Interviewer: How does a binder hold on to a surface where charged, flexible arginines lie among exposed hydrophobic side chains? That is the problem at this site on a DUF192 domain-containing protein from Actinomycetes.

The target sequence is: MARRWRDGAATLRTPQAEVPLRVAASYRARTRGLLGETGIEGALLLTPASSVHTVRMRFAIDVAYLDLKLRVVAVRTMRPGRIGRPRLLARHVLEAEAGALARWGVRRGVTLEVG

The starting minibinder, 94 residues long, is: KKKRKIAVEITFEAKNGTKGTMTILIEDPGNFKPGDEVKAWFDKNGNLHLKFPGVKKPIVIPGIDPPDPNDPKEPDDGVVLTPSARVVPLEPDD

Predicted starting complex, target first:
């Protein structure tokens, strides 16, 4: 049974951290992402998502593509004004401050928890 | 004085019919409205091109850097991703 995602606050649990998470599940929230912001505390989860872009963003971010089971498929650092190649096994995209995913132990093959 | 923005929805379709979407906000390169189709393709370097009807130059959104070549095990998801694009309302219903 698939989890139903809703906009709002949650907690991201990684091997090395528990951090605040915002969930962007609605079309409007996914389209806005981090636009207009100057940075991010914790992380943002876009779901559903198979790709990510930084068009019109003001700062670089780390991103992780996650599969249906929240397993990390790929991790990238993205400068503003870029677009990622879509990955259809990816069902979620996690966004964080540049450098944060490494500090949290988020790398390919790791499974994350959202609560 | 203000540059008008439009929302462009990009759909990625695999050979097996699986679809994904994303929406970006860009400066309107003309006078486009929801429903207008935009030709879209990724070039060999992973950059996305958006060609609007009647606009000479495509809008090019650069790709991200390729994966580290010393990590060759990035999964092949088995999907051929053919993009298509269209203009959509700036604040669509959820």
């Amino acid at each position: 049974m698939a989890r139903r995602w809703r906009d709002g606050a949650a907690t991201l649990r990684t091997p090395q951290a528990e951090v605040p998470l915002r969930v962007a599940a609605s079309y409007r929230a996914r389209t806005r992402g981090l636009l207009g912001e100057t940075g991010i505390e914790g992380a943002l989860l876009l779901t559903p998502a198979s790709s990510v872009h930084t068009v019109r963003m003001r700062f670089a971010i780390d991103v992780a593509y996650l599969d249906l089971k929240l397993r990390v498929v790929a991790v990238r650092t993205m400068r503003p004004g870029r677009i990622g190649r879509p990955r259809l096994l990816a069902r979620h995209v996690l966004e964080a401050e540049a450098g944060a995913l490494a500090r949290w132990g988020v790398r390919r093959g790791v499974t994350l928890e959202v609560g | 004085k203000k540059k008008r923005k439009i929302a462009v929805e990009i759909t990625f379709e695999a050979k097996n019919g699986t679809k994904g979407t994303m929406t970006i906000l860009i400066e309107d390169p003309g006078n486009f409205k929801p429903g207008d189709e935009v030709k879209a393709w990724f070039d060999k370097n992973g950059n996305l091109h958006l060609k609007f009807p009647g606009v000479k130059k495509p809008i090019v959104i650069p790709g991200i850097d390729p994966p580290d070549p010393n990590d060759p095990k990035e999964p092949d998801d088995g999907v051929v991703l053919t993009p298509s694009a269209r203009v959509v309302p700036l604040e669509p219903d959820d």

Designer: It has to cover nonpolar surface without burying charged groups that have no partner. Every structure and binding effect we discuss is computed, not measured.

Interviewer: What does D65L do in the binder loop that follows its fifth strand?

Designer: It is predicted to leave binding about the same. Asp65 only grazes the target's Arg82 in the starting model, whereas leucine rests against it. That extra contact brings no evident benefit, and the starting design remains the baseline.

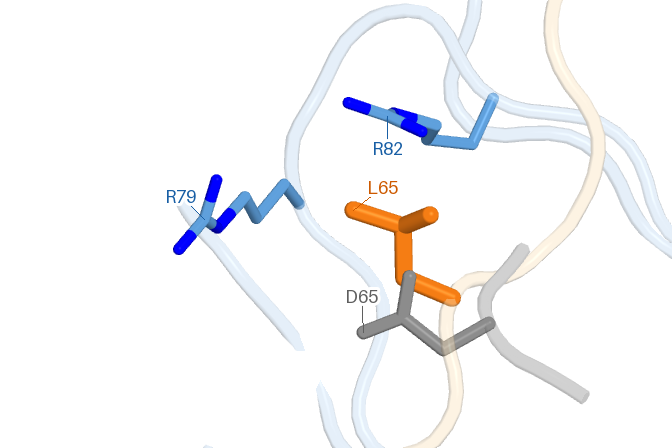
D65L, with the old side chain in gray, the new one in orange, and target residues Arg79 and Arg82 in blue. Here and below, any dashes link polar atoms that lie close in one sampled model; the text counts only contacts that most of the models share.

Interviewer: And M22H, on the binder's second strand?

Designer: That mutation is predicted to impair binding. Met22 lies against the target's Ser51, Val52, His53 and Ile83. Histidine gains a hydrogen bond to the His53 backbone but loses touch with Ser51. A rigid, polar ring probably suits this partly hydrophobic patch less well than a flexible, nonpolar chain, so methionine stays.

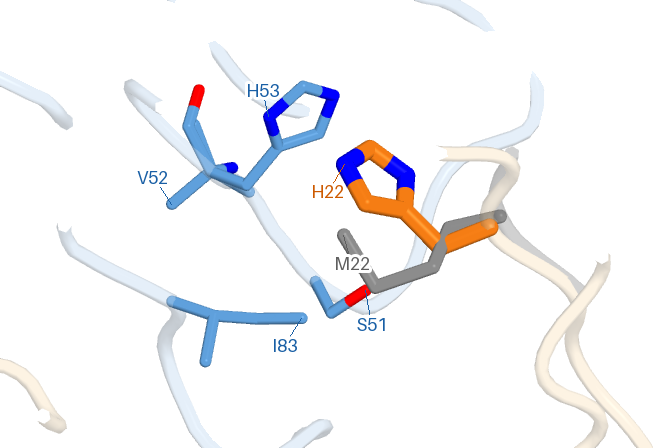
M22H beside target residues Ser51, Val52, His53 and Ile83.

Interviewer: What happens with I64E, in the loop after the fifth strand?

Designer: It is predicted to improve binding greatly. Ile64 sits against the target's Arg76, Met78 and Gly84, with a backbone hydrogen bond to Ile83. Glutamate keeps that bond and gives up Met78, while forming salt bridges with the target's Arg76 and Arg87 and hydrogen bonds to its Tyr65 and the backbone of Arg85. The carboxylate appears to satisfy polar groups that isoleucine cannot. This variant becomes the baseline.

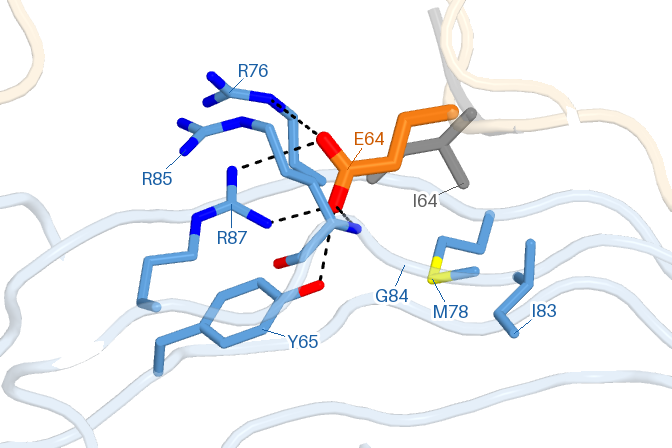
I64E among target residues Tyr65, Arg76, Met78, Ile83, Gly84, Arg85 and Arg87.

Interviewer: How does E64Y compare at the same position?

Designer: Tyrosine is predicted to impair binding severely. It leans on the target's Met78 and Arg82, and the salt bridges and hydrogen bonds of Glu64 disappear, including the backbone link to the target's Ile83. A bulky neutral ring seems unable to stand in for the carboxylate, so Glu64 is kept.

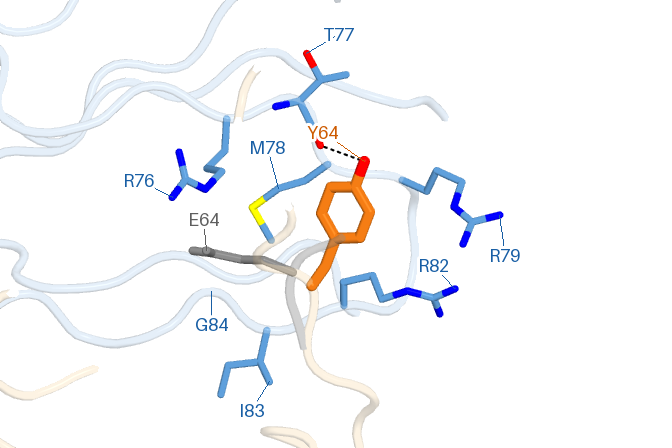
E64Y with target residues Arg76, Met78, Arg82, Ile83 and Gly84.

Interviewer: What about V79W, farther along the binder chain?

Designer: Predicted binding hardly changes. Valine and tryptophan both touch the target's Leu88 from this loop position, so the much larger side chain finds no new partner. The baseline keeps Val79.

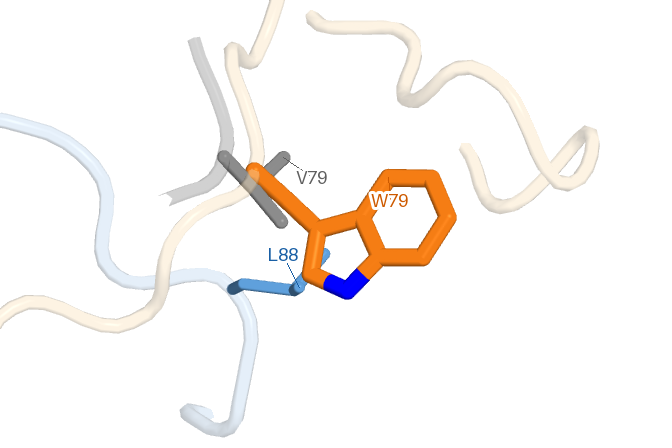
V79W next to target residue Leu88.

Interviewer: E74D shortens an acidic side chain in a binder loop. How does it fare?

Designer: It is predicted to impair binding. Aspartate retains the salt bridges to the target's Arg76, Arg85 and Arg87, but loses glutamate's contact with the target's Ala74. Elsewhere, binder Thr23 loses its hydrogen bond to target Tyr27. The shorter reach may force a small shift across the interface, though the contacts do not settle this. Glu74 stays.

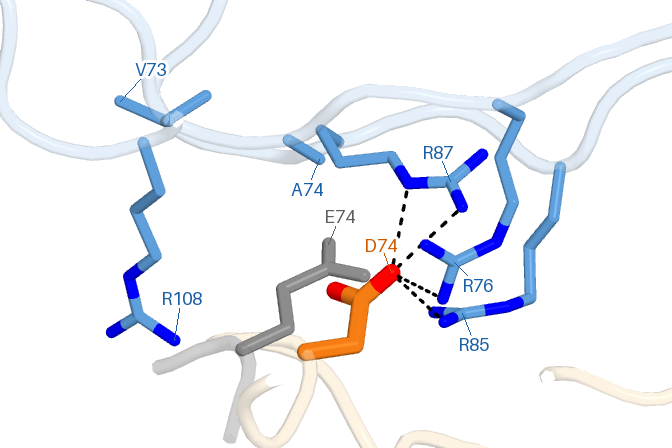
E74D with target residues Ala74, Arg76, Arg85 and Arg87.

Interviewer: And T18G, on the second strand?

Designer: No real change in binding is predicted. Thr18 touches the target's Leu88, while glycine makes no lasting contact. The threonine contact looks dispensable, perhaps because binder Val79 also lies against that leucine. The mutation is not carried forward.

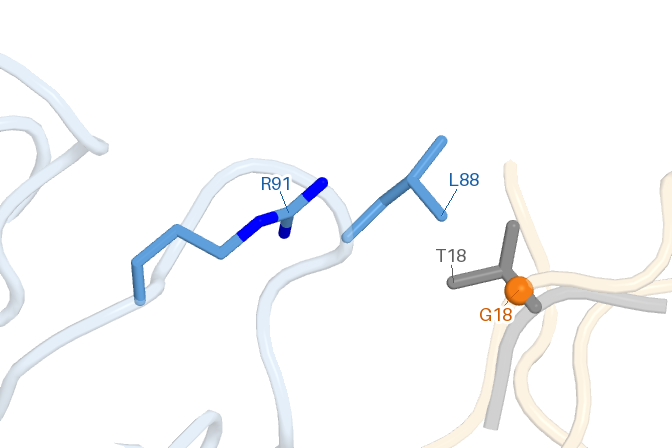
T18G near target residues Leu88 and Arg91.

Interviewer: What does E91W do near the binder's C terminus?

Designer: It leaves predicted binding roughly level. Glu91 forms a salt bridge with the target's Arg28, and tryptophan instead lies against Tyr27 and Arg28 on that helix. One kind of interaction seems to compensate for the other, and the baseline is unchanged.

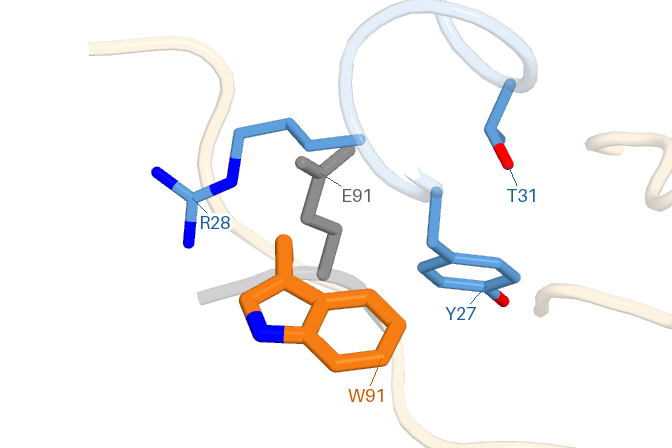
E91W beside target residues Tyr27, Arg28 and Thr31.

Interviewer: How about I61F, on the fifth strand?

Designer: Phenylalanine is predicted to impair binding. Ile61 fits against the target's Val55, Arg82 and Ile83. The ring keeps Val55 and Ile83 but loses Arg82, and binder Glu64 loses its backbone hydrogen bond to target Ile83. The extra bulk plausibly displaces the adjoining loop, so Ile61 is retained.

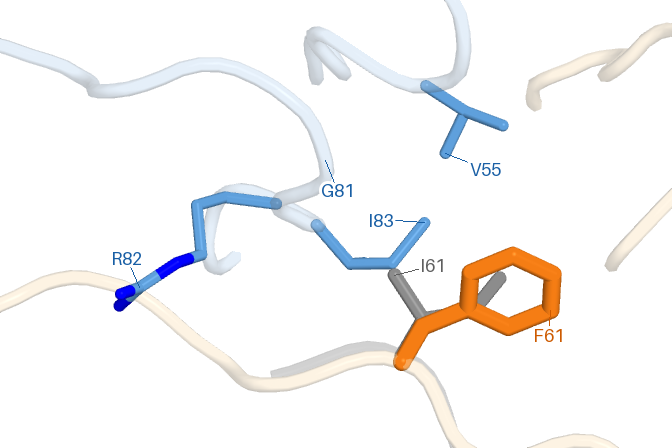
I61F with target residues Val55, Gly81, Arg82 and Ile83.

Interviewer: Back at binder position 91, what does E91P do?

Designer: It is predicted to improve binding. Proline gives up the salt bridge with the target's Arg28 and settles against Tyr27, Arg28 and Thr31. Nearby, the backbone of binder Pro89 gains a hydrogen bond to target Tyr27, and binder Pro92 meets Arg28. Since tryptophan also reaches this helix without a predicted gain, proline's compact shape or restricted backbone may be what helps. E91P joins I64E in the baseline.

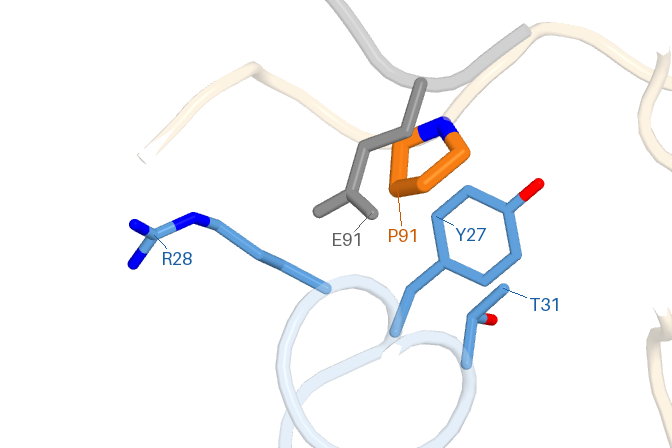
E91P beside target residues Tyr27, Arg28 and Thr31.

Interviewer: What comes of M22L?

Designer: Binding is predicted to stay much as it is. Leucine touches the same target residues as methionine: Ser51, Val52, His53 and Ile83. Another nonpolar side chain of similar size apparently serves equally well. Met22 remains in the baseline.

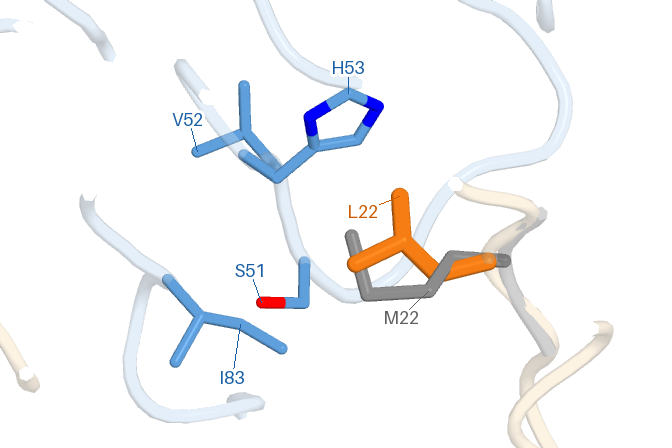
M22L beside target residues Ser51, Val52, His53 and Ile83.

Interviewer: And E74V?

Designer: This variant is predicted to impair binding. In the current baseline, Glu74 forms salt bridges with the target's Arg85 and Arg87. Valine has no persistent contact with the target, and binder Pro75 also parts from target Arg108. Taken with the aspartate result, this suggests that both charge and reach matter here. Glutamate is kept.

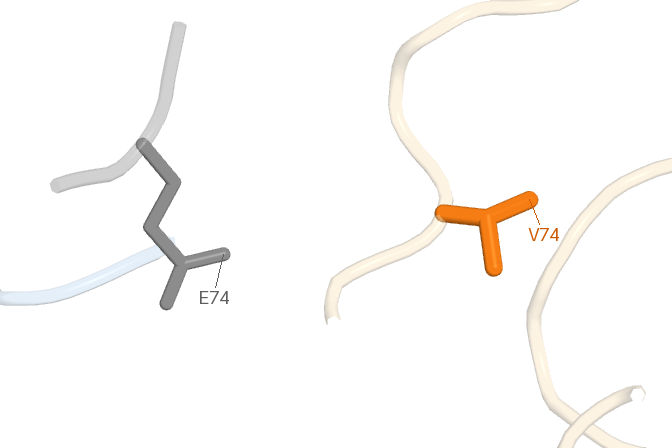
E74V, with the old binder overlaid on the new pose and no target residue near enough to draw.

Interviewer: What is the effect of A14M, on the binder's first strand?

Designer: It makes little difference to predicted binding. Alanine only just reaches the target's Leu88, and methionine makes fuller contact, but binder Thr18 loses its own contact with that leucine. This may simply exchange one partner for another. Ala14 stays.

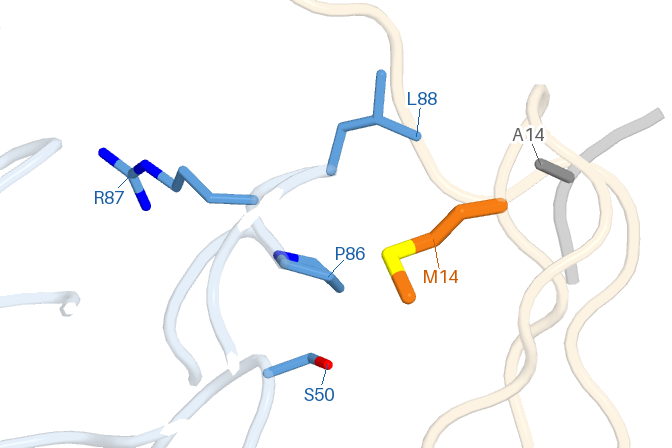
A14M with target residues Ser50, Pro86, Arg87 and Leu88.

Interviewer: F42D puts an acid in place of a ring on the third strand. What follows?

Designer: Predicted binding is about the same. Phe42 rests on the target's Pro86, whereas aspartate makes no sustained contact. Binder Phe12 and Leu81 also lie against Pro86, which may explain why this ring can be spared. The baseline does not change.

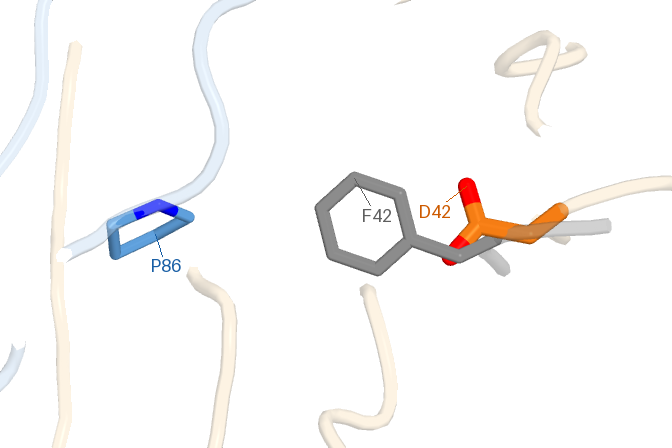
F42D near target residue Pro86.

Interviewer: And D94E, at the tip of the binder's tail?

Designer: It is predicted to have little effect on binding. Asp94 forms a salt bridge with the target's Arg32, while glutamate merely brushes Arg28. An ion pair at a chain end is often mobile and well solvated, so it may contribute little. Asp94 is retained.

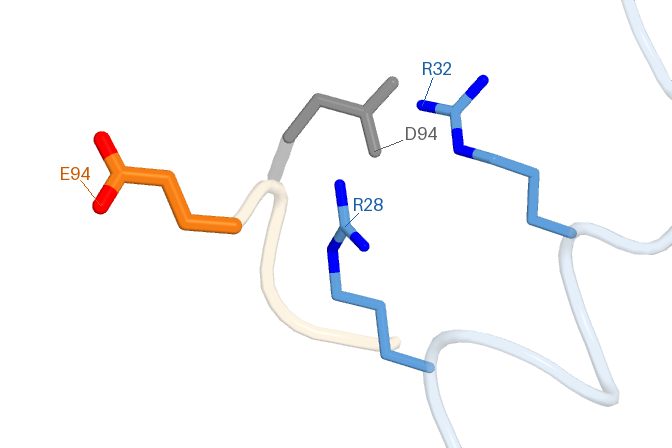
D94E with target residues Arg28 and Arg32.

Interviewer: What does E64L do?

Designer: Leucine is predicted to impair binding sharply. It touches only the target's Gly84, losing glutamate's salt bridges with Arg76 and Arg87 and the hydrogen bonds to the backbones of Ile83 and Arg85. Like isoleucine and tyrosine, it offers these arginines no countercharge, which is the likely cost. Glu64 stays.

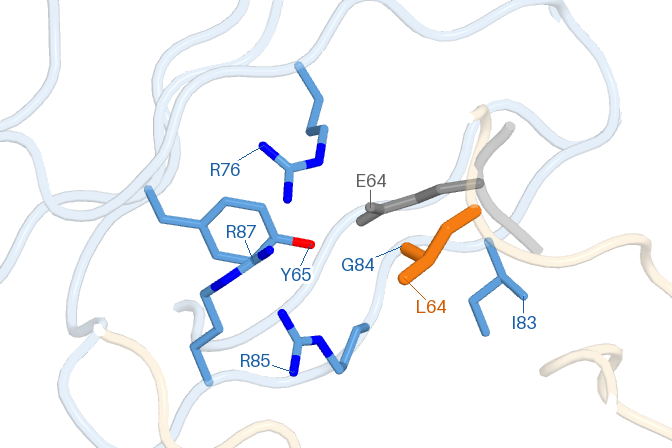
E64L among target residues Tyr65, Arg76, Ile83, Gly84, Arg85 and Arg87.

Interviewer: How does M22R fare?

Designer: The mutation is predicted to impair binding greatly. Arginine still touches the target's Ser51 and His53 and adds a hydrogen bond to the backbone of its Arg30, but it loses methionine's contacts with Val52 and Ile83. Placing a positive charge at this patch, on an already arginine-rich surface, probably costs more than that bond returns. The baseline keeps Met22.

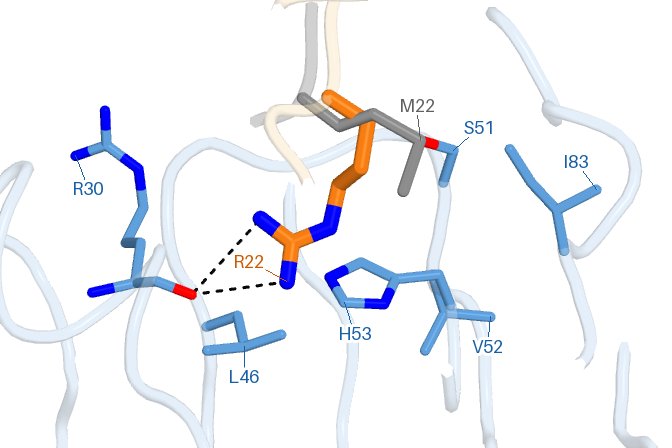
M22R with target residues Arg30, Ser51, Val52, His53 and Ile83.

Interviewer: What about E64D?

Designer: It is predicted to impair binding, though less than leucine or tyrosine does. Aspartate preserves the backbone hydrogen bond with the target's Ile83 and touches Met78, but the salt bridges to Arg76 and Arg87 and the bond to the Arg85 backbone are gone. With one methylene fewer, the carboxylate seems to fall short of its partners. Glutamate remains.

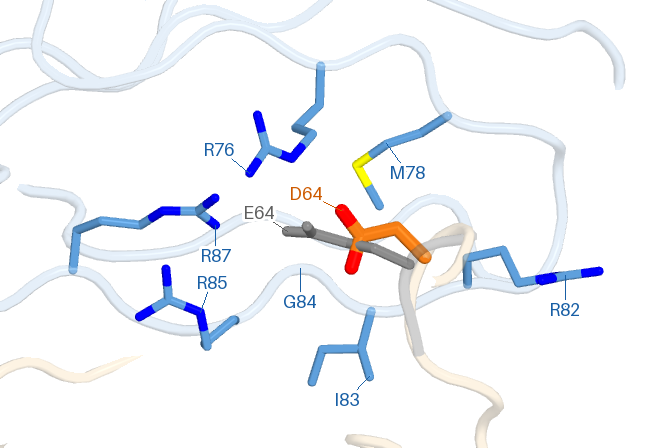
E64D among target residues Arg76, Met78, Ile83, Arg85 and Arg87.

Interviewer: And L81W, in the binder's long loop region?

Designer: Tryptophan is predicted to improve binding. Leu81 contacts the target's Pro86 and Leu88. Trp81 keeps both, extends to Arg87 and forms a hydrogen bond to the Pro86 backbone. An indole offers a broad face and an NH donor, a combination that plausibly suits this target loop. L81W is carried into the baseline.

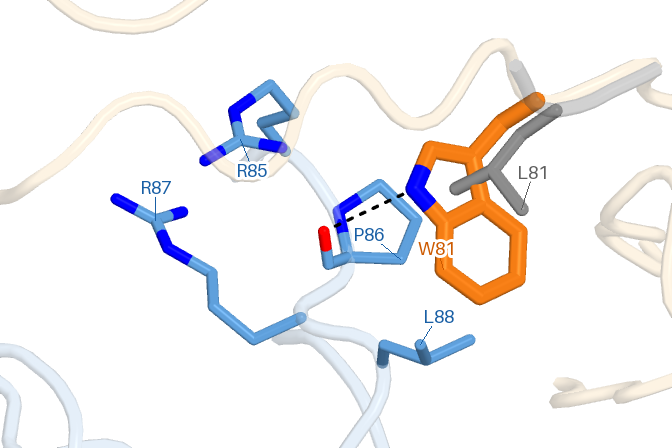
L81W beside target residues Arg85, Pro86, Arg87 and Leu88.

Interviewer: Which design comes out best overall?

Designer: The I64E/E91P/L81W variant, which is predicted to bind far better than the start and has a confidently modelled interface.

Its sequence is: KKKRKIAVEITFEAKNGTKGTMTILIEDPGNFKPGDEVKAWFDKNGNLHLKFPGVKKPIVIPGEDPPDPNDPKEPDDGVVWTPSARVVPLPPDD

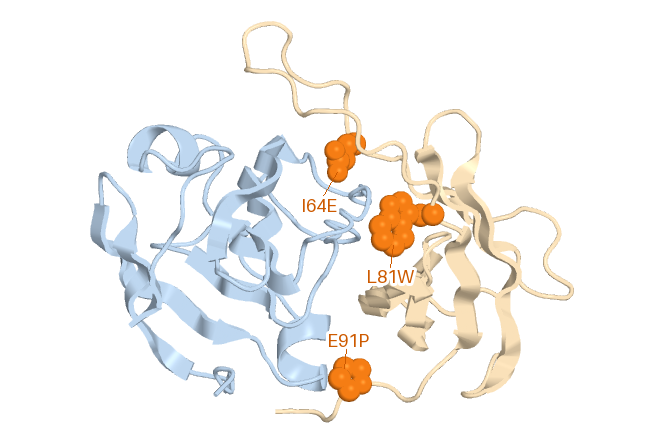
The whole final complex, with the target in pale blue, the binder in pale orange and the side chains of I64E/E91P/L81W as orange spheres.

Interviewer: So what does this target want from a binder?

Designer: The predictions favor acids long enough to reach its arginines. Binder Glu64 matters most, pairing with the target's Arg76 and Arg87 while its backbone bonds to Ile83. Binder Glu74 engages the target's Arg85 and Arg87. At both positions, aspartate and the uncharged alternatives tried do worse.

Around the target's Val52, Val55 and Ile83, they favor medium-sized nonpolar side chains: methionine or leucine at binder position 22, and isoleucine at 61. They disfavor histidine and especially arginine at 22, and phenylalanine at 61.

They also favor tryptophan at binder position 81, along the target loop from Pro86 to Leu88, and proline at 91, against the target helix carrying Tyr27. The mutations tried at binder positions 14, 18, 42, 65, 79 and 94 make little predicted difference, so extra bulk or negative charge seems useful only where it fits a particular partner on the target.